A site lined largely with hydrocarbon and aromatic side chains poses a problem of fit: a binder must cover the greasy surface closely while accommodating the polar and charged groups scattered along it. Here that site was a mostly helical face of an ESAT-6-like protein from an unclassified Sarcina, and the partner was a 93-residue minibinder.

Target sequence: MSDIAVNIASLSQSCENNRKNTIKLAEQRELLEKVADDLSRKWEGIASNSYFGRFNVKQDTLATVINGMQDVVNYEHKAVQIYRDANRIVNGLIDEMF

Starting binder: SKEEAVKFLGALLNKLVRKFEGKIWSPKEKARKKKILGDAMVVIGIMFAYLLTDDEEKVREAGDEAVAVADSDKSIKEIAEEIIAIVAKLVND

Computed backbone of the complex, before any changes:
């Protein structure tokens, strides 16, 4: 019984930590994109094009990682809801039938 | 992780099994309570199936299997174990 409650609390904390970290990473990526856009408007030439091509590939890779982190957060959110609801059903059955 | 969800399901159903098997009832009352618990275990199993997969047909198939297990003349412990196994098959899907 206490192990079940501890597991729910632990998952909820992990979900919150992962959500916060995902938001921070997404904000940093957006900031870097804005800085690069500003720089690209001020810097012209062939060297600039090669640099921003590599930058864009790295930004796409980071977006993929962020999306994967979001998928984990979504699963953890669903799991917390399911665990809480199932635990409530079980405890209610025990209270009513035993 | 999905493996942890199956372990959590197992802990919940085994808690019900222990409570049911730890009580002494008349044969008639025991049969009635067993039916109620079996049906509840099916509902809980379907809840976890929805967590483990987005495929509605796989959830429906797992539910149909779970209902068949709960309607059998197996012990409540065997019913719980089989429902856990039915849901566990969804981990890698």

All structures and binding outcomes were computed, and none was measured. Each variant was built on and compared with the reference, the best design so far, beginning with the starting binder. Replacements were always in the binder, whose first two helices faced the target.

## Position 12

Probably, phenylalanine in place of Leu12 left the binder holding the target far less tightly. The leucine, in the first helix, had rested against target Ile4, Ala86, Asn87 and Val90. The variant yielded no reliable model of the complex, so the cause remained unclear, and it was set aside.

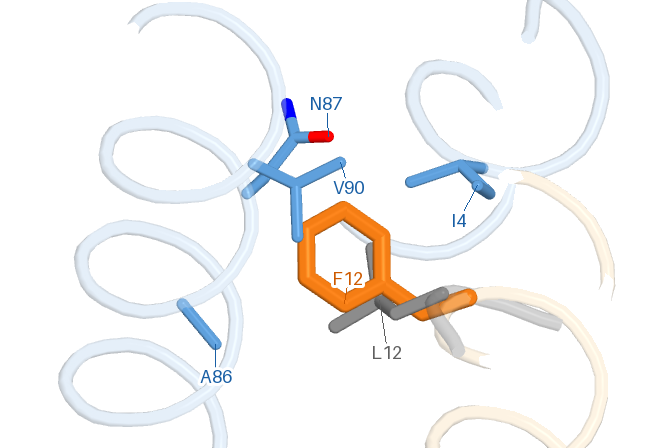
Phenylalanine (new, orange) in place of Leu12 (old, gray), overlaid on the reference pose near target Ile4, Ala86, Asn87 and Val90 (blue). Only one of the repeated predictions is pictured each time, with dashes for its possible hydrogen bonds; some don't hold up in repeat predictions, and the text doesn't count them.

## Position 52

With phenylalanine in place of Leu52, predicted binding deteriorated sharply relative to the reference. This second-helix leucine had only grazed target Tyr75, so lost contact hardly explained the result. No dependable pose emerged; the ring may have disturbed the binder's own packing.

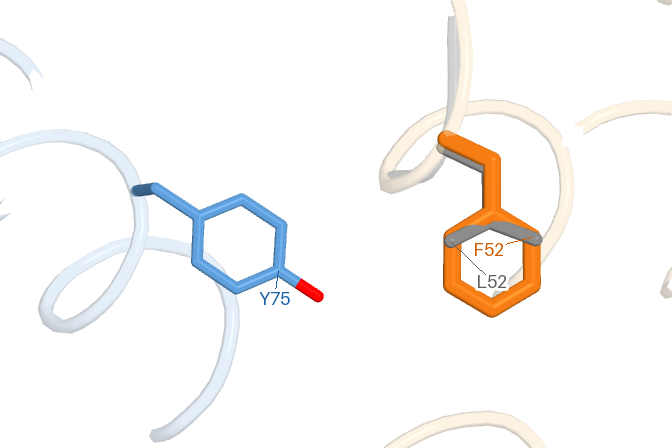
Phenylalanine in place of Leu52, overlaid on the reference pose beside target Tyr75.

## Positions 16 and 48

Carrying aspartate in place of Leu16 and methionine in place of Phe48, the binder was probably much weaker than the reference. Leu16 had covered target Val90 and Leu93, while Phe48 had met target Ile82, Tyr83 and Ala86. Burying a carboxylate against hydrocarbon is costly, which made aspartate a plausible culprit, but the complex could not be modelled reliably and neither replacement was tested alone.

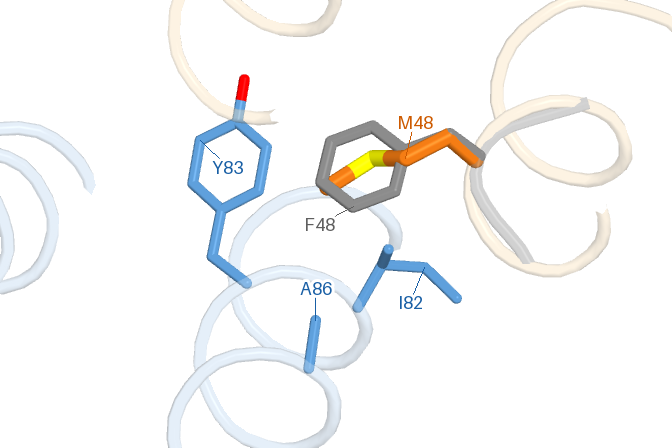
Methionine in place of Phe48, overlaid on the reference pose near target Ile82, Tyr83 and Ala86.

## Position 36

Lysine in place of Ile36 probably tightened binding, and this variant became the reference. The isoleucine, in the second helix, had lain against target Met97, whereas the lysine formed a salt bridge with target Glu96. Lysine presumably suited this spot because its methylene chain can lie along nonpolar surface while its charged tip reaches an acid.

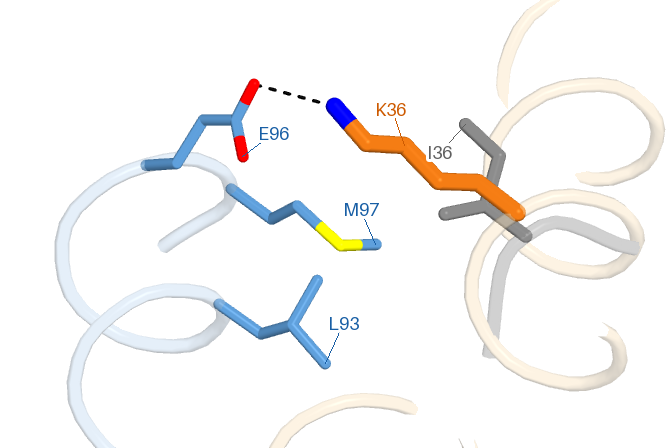
Lysine in place of Ile36, with target Leu93, Glu96 and Met97.

## Positions 43 and 52

For lysine in place of Val43 and isoleucine in place of Leu52, predicted binding improved, and both were carried forward. Val43 had made no lasting contact, but the longer lysine reached target Ile89. Position 52 gave up its faint touch on target Tyr75. The added packing may have helped, although the two effects were not separated.

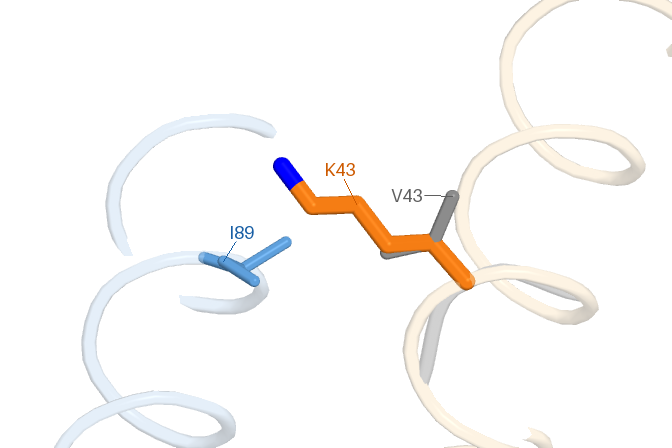
Lysine in place of Val43, beside target Ile89.

## Positions 7, 12, 46 and 50

Carrying alanine in place of Lys7, phenylalanine in place of Leu12, threonine in place of Ile46 and lysine in place of Tyr50, the binder was probably stronger than the reference. All four were kept.

Phe12 retained the leucine's contacts with target Ala86, Asn87 and Val90 and added Ile4 and Tyr83. Ala7 brushed target Met1, and binder Phe8 and Ala11 gained packing on the target's amino-terminal stretch. Position 46 stayed clear of the target, and position 50 lost a backbone hydrogen bond with target Lys78.

Phenylalanine at 12 had fared badly in the starting binder, so its effect apparently depended on the surrounding sequence. No single replacement could take the credit.

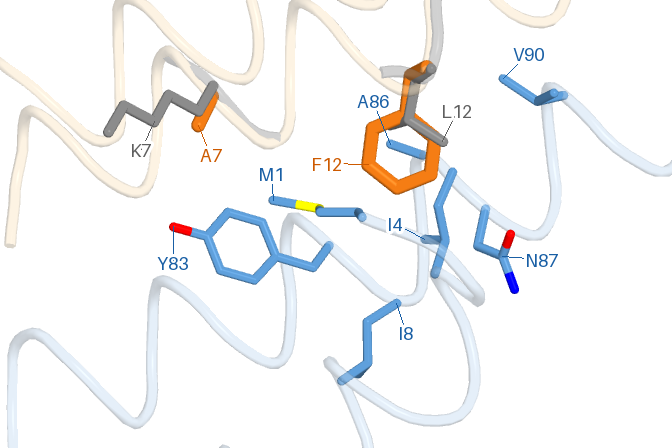
Phenylalanine in place of Leu12 and alanine in place of Lys7, with target Met1, Ile4, Ile8, Tyr83, Ala86, Asn87 and Val90.

## Alanine at position 51

Probably, alanine in place of Leu51 loosened the binder's hold. Near the end of the second helix, the leucine had nestled among target Tyr75, Lys78, Ala79 and Ile82. Alanine kept packing only with Ile82, and a new backbone hydrogen bond to Tyr75 apparently did not compensate for the missing bulk. Binder Ser1 also lost its hydrogen bond to Tyr75.

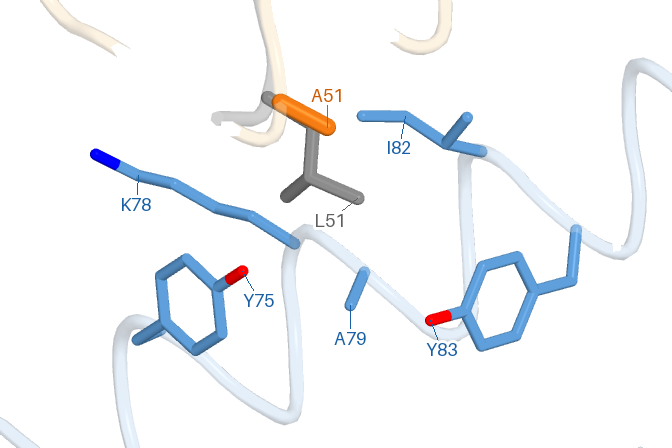
Alanine in place of Leu51, with target Tyr75, Lys78, Ala79, Ile82 and Tyr83.

## Positions 7, 19, 47 and 51

With phenylalanine in place of Ala7, aspartate in place of Lys19, phenylalanine in place of Met47 and isoleucine in place of Leu51, predicted binding fell steeply. Lys19 had lain on target Ile94 and Phe98, and Met47 on target Ile82, Asp85, Ala86 and Ile89. Both contacts, along with the Leu51 site, were altered at once, and without a credible pose the blame could not be divided.

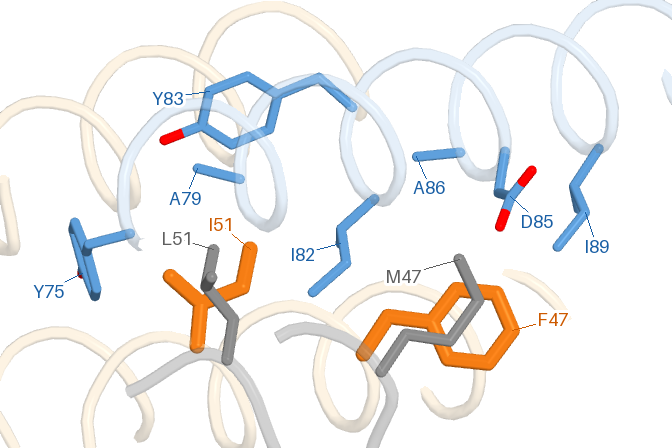
Isoleucine in place of Leu51 and phenylalanine in place of Met47, with target Tyr75, Ala79, Ile82, Tyr83, Asp85, Ala86 and Ile89.

## Valine at position 51

Carrying valine in place of Leu51, the binder was probably weaker than the reference. Valine still met target Tyr75, Ala79 and Ile82 but no longer reached Lys78, and binder Ser1 again lost its hydrogen bond. Together with the alanine result, this suggested that the site needed leucine's reach as well as its hydrophobicity.

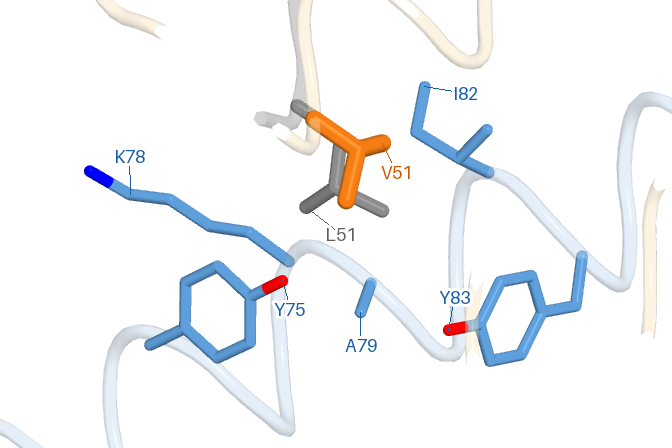
Valine in place of Leu51, with target Tyr75, Lys78, Ala79, Ile82 and Tyr83.

## Position 20

Aspartate in place of Phe20 probably left binding about as tight as before, and the reference stood. The first-helix ring had leaned on target Phe98, which aspartate scarcely touched, while binder Lys15 and Leu16 gained packing on target Val90 and Ile94. Either these gains compensated, or the contact with the target's terminal residue had been worth little.

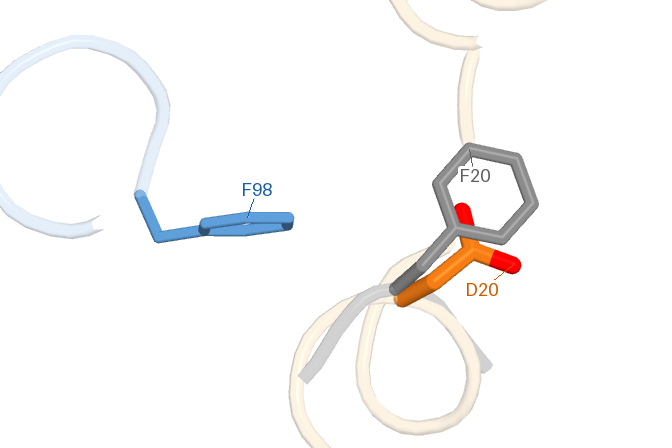
Aspartate in place of Phe20, beside target Phe98.

## Positions 11, 12, 36 and 47

For arginine in place of Ala11, valine in place of Phe12, leucine in place of Lys36 and aspartate in place of Met47, predicted binding deteriorated. Arg11 lacked the alanine's packing on target Met1 and Ile4, and Val12 kept only target Val90. Leu36 could not form the salt bridge to target Glu96, while Asp47 brought a negative charge close to target Asp85. Any of these could have contributed.

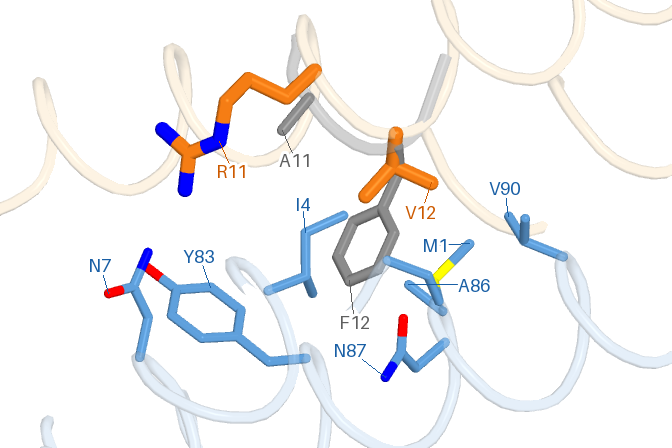
Valine in place of Phe12 and arginine in place of Ala11, with target Met1, Ile4, Asn7, Tyr83, Ala86, Asn87 and Val90.

## Positions 2, 5, 16 and 51

Carrying phenylalanine in place of Lys2, valine in place of Ala5, alanine in place of Leu16 and glutamine in place of Leu51, the binder was probably far weaker than the reference. Phe2 settled against target Tyr75, and Gln51 kept the leucine's neighbors while hydrogen bonding to the Tyr75 backbone. However, Val5 lost the alanine's backbone hydrogen bond to target Tyr83, Ala16 withdrew from target Leu93 and only grazed Val90, and binder Phe8 left target Met1 and Ile4. Losses along the first helix may have outweighed the gains.

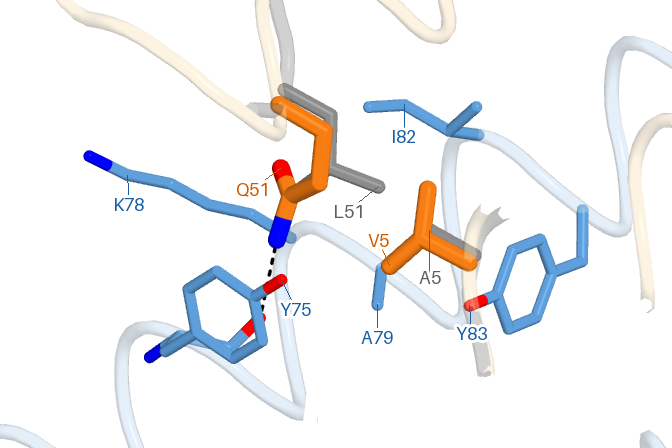
Glutamine in place of Leu51 and valine in place of Ala5, with target Tyr75, Lys78, Ala79, Ile82 and Tyr83.

## Positions 1, 11, 15 and 51

Probably, phenylalanine in place of each of Ser1, Ala11 and Lys15, with tyrosine in place of Leu51, left the binder less tightly bound. Phe1 and Phe15 made nonpolar contacts but gave up hydrogen bonds to target Tyr75 and Asn91, respectively. Phe11 lost target Met1, and Tyr51 hydrogen bonded to Tyr75 but lost target Ile82. Added aromatic bulk seemed, collectively, a poor exchange for the earlier fit.

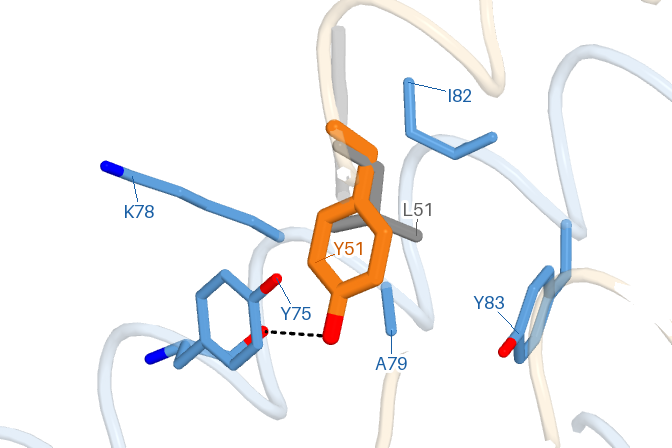
Tyrosine in place of Leu51, with target Tyr75, Lys78, Ala79, Ile82 and Tyr83.

## Position 47

With phenylalanine in place of Met47, predicted binding declined relative to the reference. Methionine had stretched across target Ile82, Asp85, Ala86 and Ile89, whereas the ring met only Ile89. A flexible chain presumably followed this helical surface better than a rigid ring could.

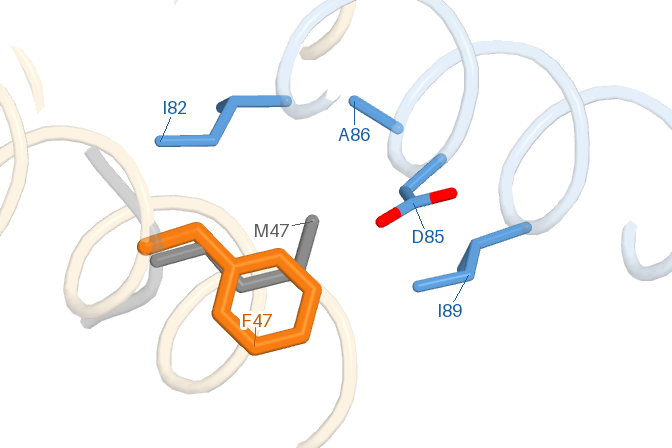
Phenylalanine in place of Met47, with target Ile82, Asp85, Ala86 and Ile89.

## Positions 8, 15, 40 and 44

Carrying leucine in place of Phe8, glutamine in place of Lys15, phenylalanine in place of Ala40 and lysine in place of Ile44, the binder was probably much weaker. Phe8 had linked target Met1, Ile4, Asn7 and Ile8 with Tyr83, and Lys15 had hydrogen bonded to target Asn91. Ala40 and Ile44 had lain against target Leu93 and Ile89. Lost coverage, crowding or buried charge were all possible causes, but there was no trustworthy pose to distinguish them.

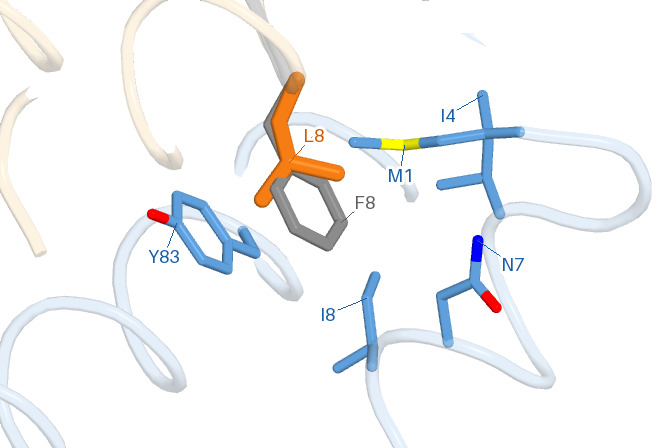
Leucine in place of Phe8, overlaid on the reference pose near target Met1, Ile4, Asn7, Ile8 and Tyr83.

## Positions 4, 5, 44 and 54

Glutamine in place of Glu4, phenylalanine in place of Ala5, valine in place of Ile44 and glutamate in place of Asp54 probably loosened binding greatly. Positions 4 and 54 had been marginal contacts, and Val44 still met target Ile89. Phe5 spread over target Tyr75, Ala79 and Tyr83 but lost the backbone hydrogen bond to Tyr83. Binder Ser1 and Phe8 also lost contacts, hinting that the ring displaced the start of the first helix, though it was not tested alone.

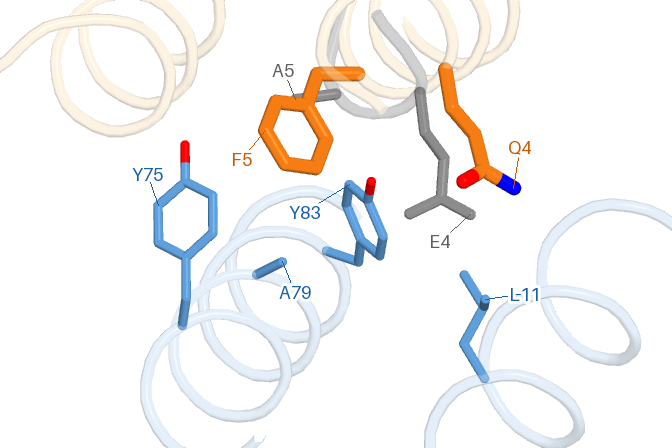
Phenylalanine in place of Ala5 and glutamine in place of Glu4, with target Leu11, Tyr75, Ala79 and Tyr83.

## Position 48

For histidine in place of Phe48, predicted binding remained essentially unchanged, and the reference was retained. The smaller, more polar ring stayed against target Tyr83 but left Ile82 and Ala86. Aromatic contact with Tyr83 may have been sufficient at this position.

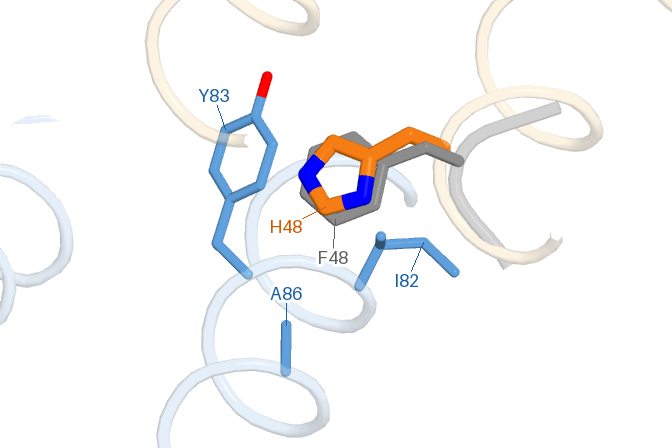
Histidine in place of Phe48, with target Ile82, Tyr83 and Ala86.

## The resulting design

The best design was the sixth variant, which carried Ala7, Phe12, Lys36, Lys43, Thr46, Lys50 and Ile52. Its interface was modelled with confidence, and it was predicted to bind far better than the starting binder.

Final binder: SKEEAVAFLGAFLNKLVRKFEGKIWSPKEKARKKKKLGDAMVKIGTMFAKLITDDEEKVREAGDEAVAVADSDKSIKEIAEEIIAIVAKLVND

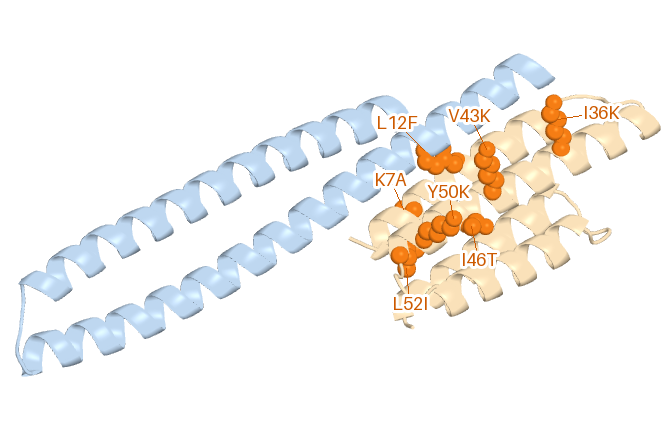
The final complex, with the target in pale blue, the binder in pale orange and side chains differing from the start as orange spheres.

The predictions favored close nonpolar coverage of the target helix from Tyr75 to Met97, together with the patch around its Ile4. On the binder's second helix, single replacements supported leucine at 51 over shorter side chains, flexible methionine at 47 over a rigid ring, and lysine at 36 to pair with target Glu96. Lysine at 43, lying on target Ile89, was favored only as part of a pair.

On the first helix, the evidence came mostly from combined replacements. It favored small residues at 5 and 11, phenylalanine at 8, leucine at 16, and lysine at 15 to reach target Asn91. Phenylalanine at 12 made broad contact, but was favored only in the later sequence context. Position 20 tolerated aspartate, and position 48 tolerated histidine.

The predictions argued against phenylalanine at 52 and, less directly, against bulk at 5, an acid facing target Asp85, or a carboxylate over target Val90 and Leu93. Overall, they favored side chains matched in length and shape to each nonpolar patch, with charged tips placed where the target offered a partner.